User: How does this 94-residue minibinder sit on its target, a bacterial iron-sulfur cluster assembly accessory protein?

Target: MQQATLEFTVTPSAAKEIKRIADENGITDIILRVRVVPGGCSGFQYAMGFDDEISETDKVVEAENGVKVVIDEFSAPYIRGAVLDYVTDFMGGGFTIKNPNAVSSCGCGNSFSCG

Starting design: SERRIRMRVFAVYAAFARRYPGEVERVRNKDDLYNYIYRRFPDEVEELKRMGLSRDEIRDRLYRVYMYYLDFMDWVERRRKKGPGYHYVIFINQ

This is the structural model for those sequences.
Amino acid sequence: MQQATLEFTVTPSAAKEIKRIADENGITDIILRVRVVPGGCSGFQYAMGFDDEISETDKVVEAENGVKVVIDEFSAPYIRGAVLDYVTDFMGGGFTIKNPNAVSSCGCGNSFSCG
Amino acid sequence: SERRIRMRVFAVYAAFARRYPGEVERVRNKDDLYNYIYRRFPDEVEELKRMGLSRDEIRDRLYRVYMYYLDFMDWVERRRKKGPGYHYVIFINQ
Repeated sequence: MQQATLEFTVTPSAAKEIKRIADENGITDIILRVRVVPGGCSGFQYAMGFDDEISETDKVVEAENGVKVVIDEFSAPYIRGAVLDYVTDFMGGGFTIKNPNAVSSCGCGNSFSCG
Repeated sequence: SERRIRMRVFAVYAAFARRYPGEVERVRNKDDLYNYIYRRFPDEVEELKRMGLSRDEIRDRLYRVYMYYLDFMDWVERRRKKGPGYHYVIFINQ
């Protein structure tokens, strides 16, 4: 069946910021776990945290700067095709996840594409 | 499509757990969860049926989300007990 590879992109900007945070906290083996969890306007949100374990069933995405992003087997189909980015604007910076699976329906009011 | 089904199942569970946490705590099995959710969100469950899922498939998918959420809560607790850097959990909204 499937496989070690997941369609999930970590931009260079995201990898750089993840590395910076890891360095600030003395983390040298950089494993960032991303999970899809209940919450948020669309019914789910992402939770991210540094981890020190990788399970046999995890999907591992190698990013720049020695960053590994790991996605558990449950989260993988919900997050497939998404892009983890770090975006700076006039008000400061923040991580974003652009997820094609989360295209909103009209009336939700909190979707980036809801008309 | 399977993608749309997965998203709707997750959203229905999330709405239920947010609005009726006391009922989540009373869940003993997957049939309890299905029945509690159907009572509160009948239109959403009927939409899943119209998308091609049987009652049993919806029940099983909802229960899988429930079990995953329990695992997530445990993971958060383990992070809180870790050393510097590991206790941070950042949430990103859709």

Expert: The binder's first helix lies against target Pro38, Phe44 and Tyr78, and its fifth runs past target Phe74, Arg35 and Asp51. A binder strand pairs with the backbone of target Tyr46 and Met48. All structures and outcomes here are computed predictions, unverified by measurement.

User: In the first round, would asparagine in place of binder Tyr68 hurt binding?

Expert: No, it should help, actually. On the fifth helix, tyrosine hydrogen-bonds to target Arg35, Asp72 and Ser75. The shorter asparagine still touches target Phe74 but bonds to the backbone of target Val36, which may repay the lost bonds. This becomes the working design.

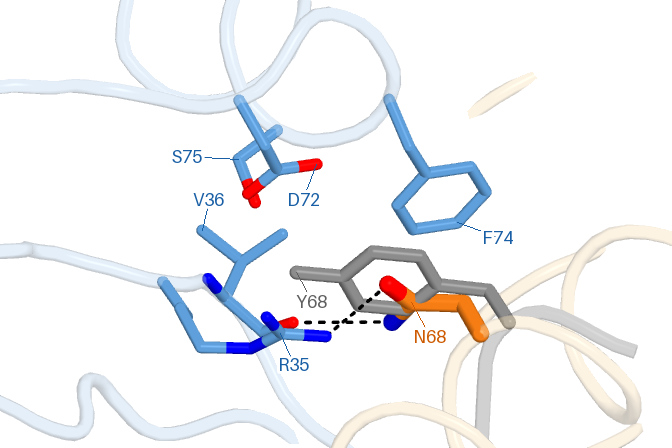
Asparagine (orange) in place of Tyr68 (gray), with target Arg35, Val36, Asp72, Phe74 and Ser75 in blue. Dashes in these pictures mark polar contacts in a single prediction; a bond that most other predictions lack is treated as absent in the text.

User: What is the expected outcome of methionine in place of binder Phe72?

Expert: Probably unchanged binding, so phenylalanine stays. Methionine loses target Ala47 but still rests against target Arg35 and Val37, suggesting that a flexible nonpolar chain can stand in for the ring.

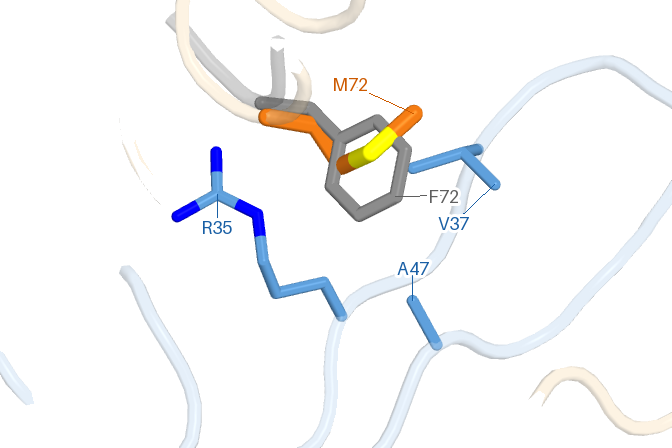
Methionine in place of Phe72, with target Arg35, Val37 and Ala47.

User: Is affinity enhanced with glutamate in place of binder Arg4, leucine in place of Phe72 and proline in place of Asn93?

Expert: No, it's predicted to diminish, and the set is dropped. Leucine loses target Ala47, but so does the tolerated methionine. Position 4 has no stable target contact, and 93 only grazes the target. Proline might strain the loop after the binder's strand, though no replacement can be singled out.

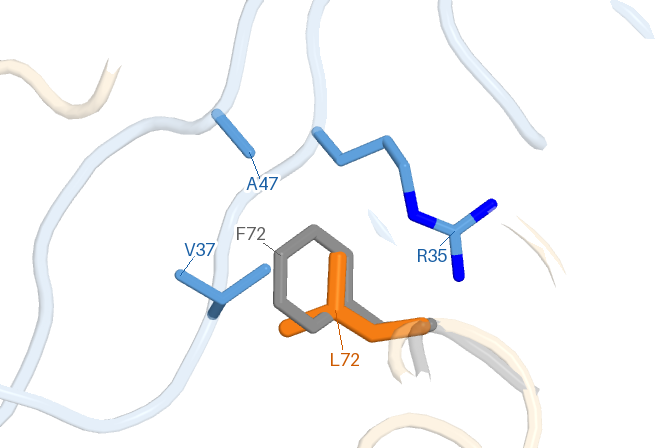
Leucine in place of Phe72, with target Arg35, Val37 and Ala47.

User: With alanine in place of binder Val65, do we lose affinity?

Expert: Yes, predicted affinity falls, so valine stays. From the fifth helix it presses against target Phe74, which alanine hardly reaches. A lone methyl group probably covers too little of that ring.

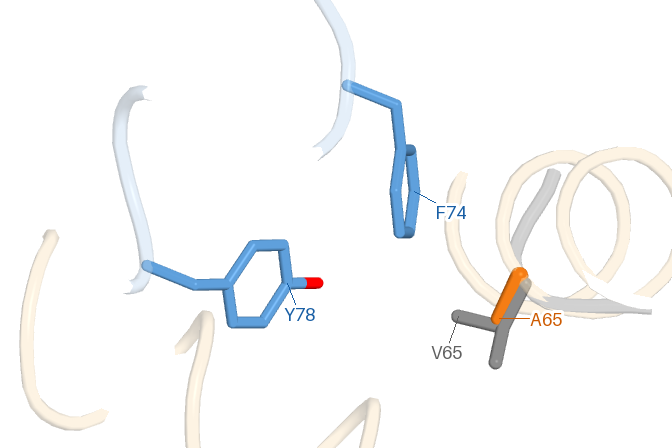
Alanine in place of Val65, with target Phe74 and Tyr78.

User: Is aspartate in place of binder Glu47 a neutral change?

Expert: Yes, it's modelled as neutral and isn't kept. Both side chains are acidic, and neither makes lasting target contact from the fourth helix.

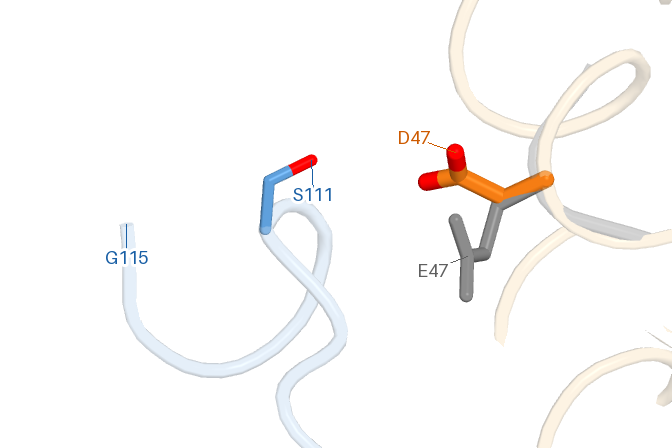
Aspartate in place of Glu47, with target Ser111 and Gly115.

User: Would alanine in place of binder Asn68, glutamine in place of Arg79 and isoleucine in place of Val89 hurt?

Expert: No, likely no real effect, and none is adopted. Alanine gives up the bond to target Val36. Glutamine trades salt bridges with target Asp51 and Asp52 for a bond to the backbone of target Phe50, while isoleucine still touches target Ala47. A new salt bridge from binder Lys82 to target Asp51 may offset the losses.

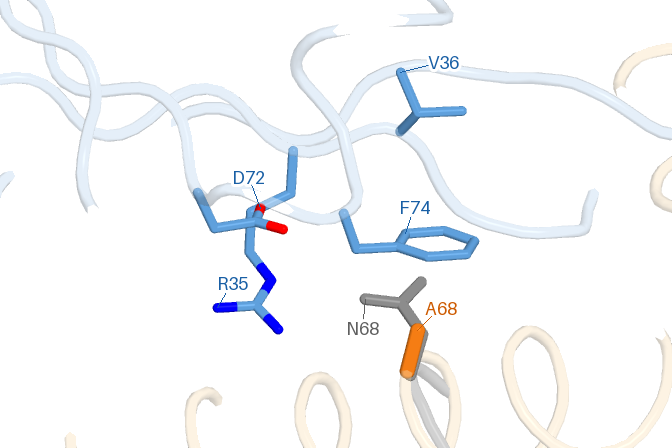
Alanine in place of Asn68, with target Arg35, Val36, Asp72 and Phe74.

User: What should we expect from methionine in place of binder Phe10?

Expert: Probably improved binding, and it joins the working design. This first-helix position keeps target Pro38, Phe44, Phe74 and Tyr78 as neighbours while letting go of target Val36 and Val37. A flexible chain may settle among those rings more comfortably than rigid phenylalanine.

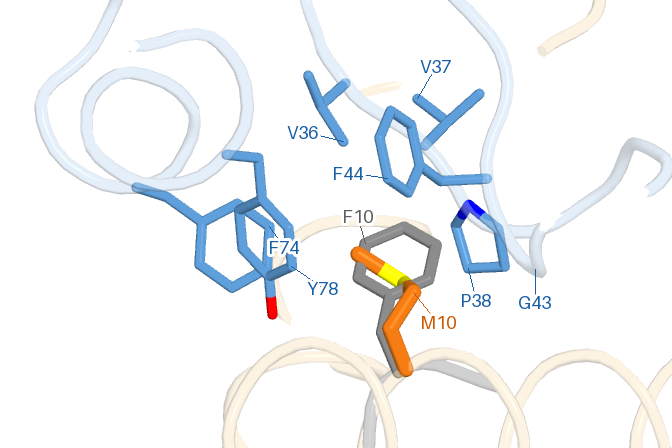
Methionine in place of Phe10, with target Pro38, Phe44, Phe74 and Tyr78.

User: Does affinity rise with methionine in place of binder Val12 and of Glu44, plus valine in place of Ile90?

Expert: No, it's predicted to be comparable, so the working design stands. Neither 12 nor 44 steadily touches the target in this round. Valine loses target Phe95 but preserves the backbone bond to target Met48, which may matter more.

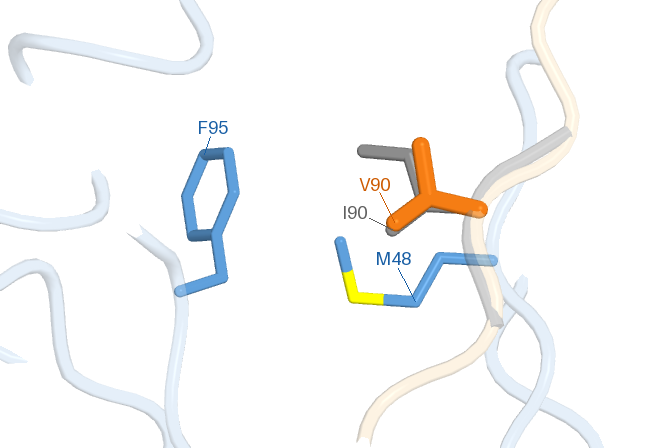
Valine in place of Ile90, with target Met48 and Phe95.

User: Do we lose affinity with leucine in place of binder Arg6, lysine in place of Tyr86 and methionine in place of Ile90?

Expert: No, computed affinity holds, though none carries forward. Leucine still lies against target Pro77 and Tyr78, adding a backbone bond to the latter. Lysine gives up the loop's contacts with target Ile27, Phe50 and Asp51. Methionine keeps the strand pairing and shifts its packing from target Phe95 to Met48. Gains and losses may cancel.

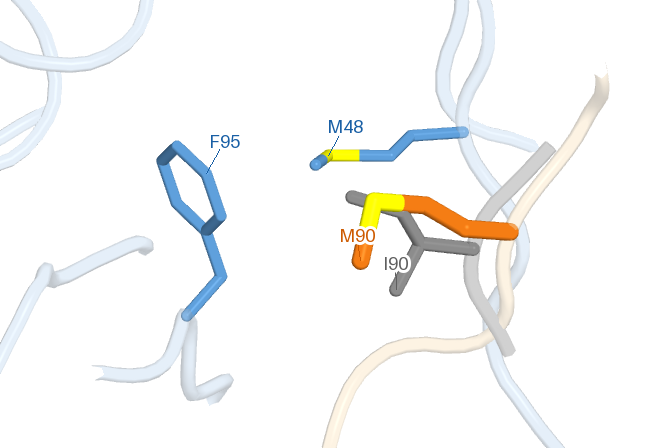
Methionine in place of Ile90, with target Met48 and Phe95.

User: Is asparagine in place of binder Tyr69 neutral for binding?

Expert: Yes, it's predicted to be, and tyrosine remains. Both reach target Pro38 from the fifth helix, so that contact seems not to need a ring.

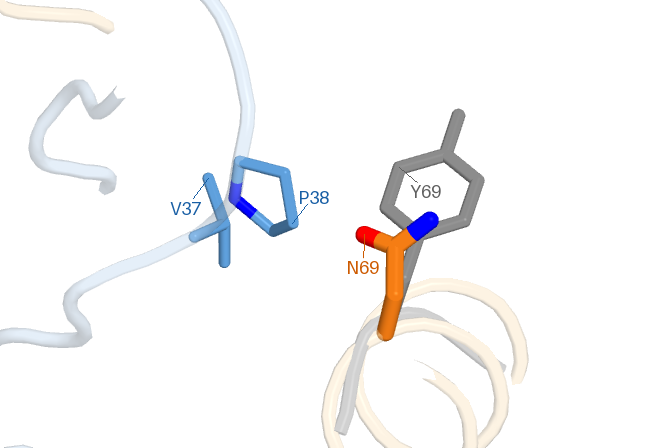
Asparagine in place of Tyr69, with target Val37 and Pro38.

User: Would valine in place of binder Ile92 hurt how it sticks?

Expert: No, little effect is expected, and isoleucine stays. The shorter valine stops packing against target Tyr46 but keeps their backbone bond and still meets target Met48, Phe95, Thr96 and Ile97. Both branched side chains suit a strand.

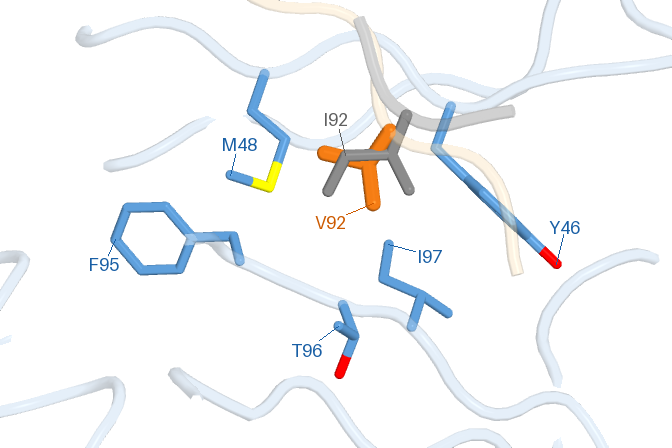
Valine in place of Ile92, with target Tyr46, Met48, Phe95, Thr96 and Ile97.

User: What is expected of isoleucine in place of binder Tyr88?

Expert: Probably unchanged binding, so it's set aside. Either loop residue only skims the target around Met48 and Gly49.

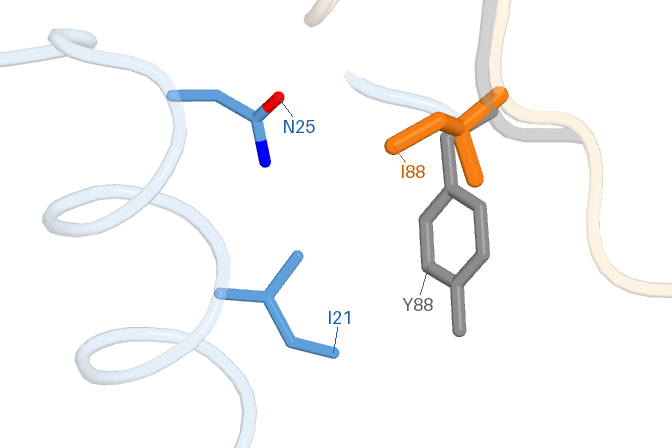
Isoleucine in place of Tyr88, with target Ile21 and Asn25.

User: Do leucine in place of binder Arg3, serine in place of Ala14 and tyrosine in place of Asn68 enhance affinity over the working design?

Expert: Yes, predicted affinity is enhanced, and all three carry forward. Leucine loses hydrogen bonds to target Pro100 and Asn101 but still touches the latter. Serine gives up alanine's contact with target Pro38 and bonds to the backbone of target Gly39 and Gly43, a natural match for a small hydroxyl group. Tyrosine swaps the bond to target Val36 for its original ones to target Arg35, Asp72 and Ser75.

Since asparagine outranks tyrosine in the first round, the gain may come from the other replacements or from tyrosine's changed surroundings. This round can't separate them.

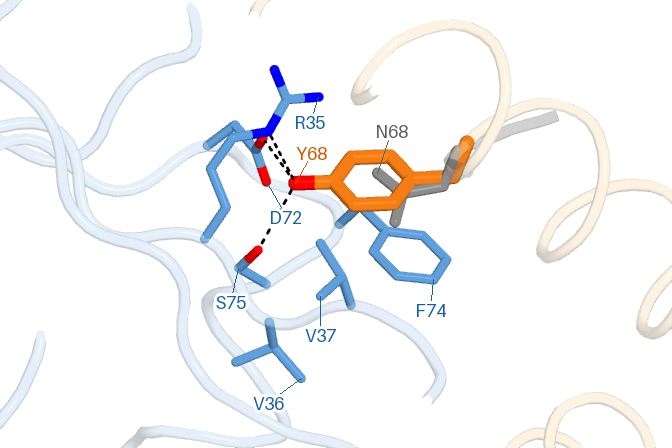
Tyrosine in place of Asn68, with target Arg35, Val36, Asp72, Phe74 and Ser75.

User: If we put threonine in place of binder Asn93, do we lose affinity?

Expert: No, it's expected to hold, and asparagine stays. Both small polar residues merely brush target Gly40 and Gln45.

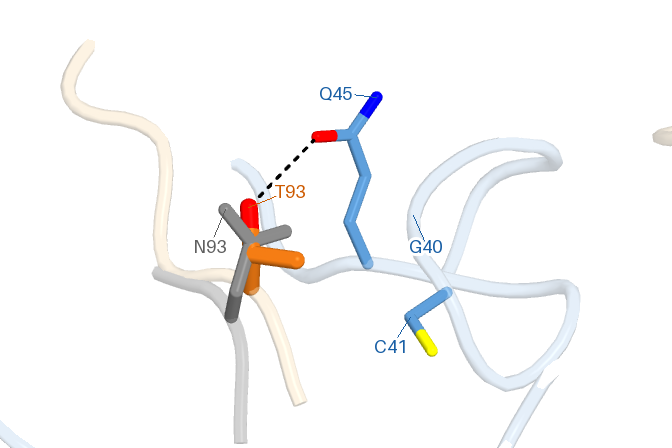
Threonine in place of Asn93, with target Gly40, Cys41 and Gln45.

User: Is it neutral to have valine in place of binder Tyr68, arginine in place of Phe72 and tryptophan in place of Arg79?

Expert: No, it's predicted to be highly detrimental, and all are discarded. Valine touches target Val37 and Phe74 but can't make tyrosine's hydrogen bonds. Arginine retains only target Val37 and may be repelled by target Arg35. Tryptophan lies along target Gly49 to Asp51, forfeiting the salt bridges to target Asp51 and Asp52. Each position tolerates some other replacement, so the cause could be these particular residues or their combined losses.

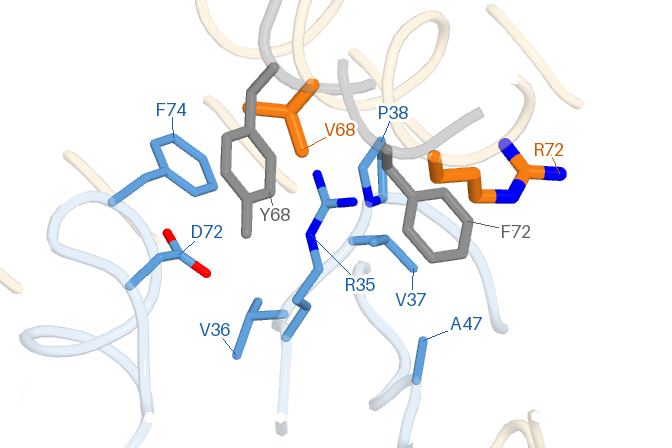
Valine in place of Tyr68 and arginine in place of Phe72, with target Arg35, Val37, Ala47, Asp72 and Phe74.

User: Would tyrosine in place of binder Phe41 hurt?

Expert: No, likely no real effect, and it isn't adopted. Neither ring has a settled target contact from this loop.

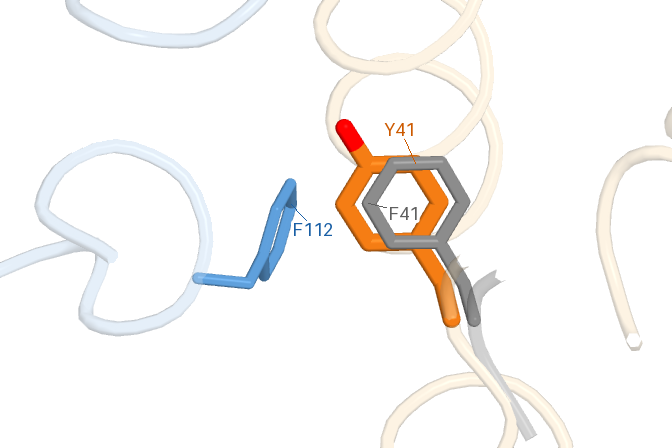
Tyrosine in place of Phe41, with target Phe112.

User: What is the expected outcome of leucine in place of binder Ser14?

Expert: Probably greatly diminished binding, so serine stays. Leucine touches target Pro38, Gly39 and Gly43 but loses serine's hydrogen bonds, and binder Tyr13 parts from target Pro38. Alanine lacks those bonds too, so bulk against the glycine-rich stretch is plausibly part of the cost.

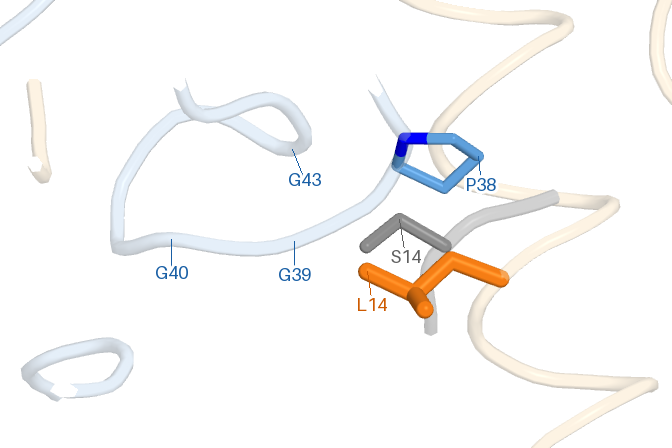
Leucine in place of Ser14, with target Pro38, Gly39, Gly40 and Gly43.

User: Which design ranks best overall?

Expert: The one with leucine in place of binder Arg3, methionine in place of Phe10 and serine in place of Ala14, with Tyr68 restored. It's predicted to bind far better than the start.

Its sequence: SELRIRMRVMAVYSAFARRYPGEVERVRNKDDLYNYIYRRFPDEVEELKRMGLSRDEIRDRLYRVYMYYLDFMDWVERRRKKGPGYHYVIFINQ

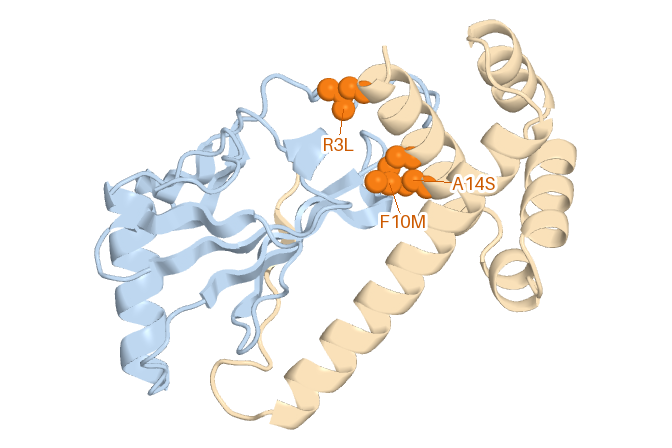
The final complex, with the target pale blue, the binder pale orange and side chains that differ from the start as orange spheres.

User: What does this target want from a binder?

Expert: On the binder's first helix, the predictions favor flexible, nonpolar methionine at 10, among the target's aromatic rings, and a small residue at 14, where serine can bond to the target's glycines.

On the fifth helix, they favor valine over alanine at 65, and phenylalanine or methionine at 72. Position 68 accepts several residues, with tyrosine supplying hydrogen bonds in the best design. There, binder Asp71 and Trp75 meet target Arg35, while binder Arg79 and Lys82 face the acidic patch of target Asp51 and Asp52. The binder's strand pairs through its backbone at 90 and 92, with some latitude in their nonpolar side chains.

The predictions weigh most against bulky leucine at binder 14 and the combination of Val68, Arg72 and Trp79, and less heavily against alanine at 65 or Glu4, Leu72 and Pro93 together.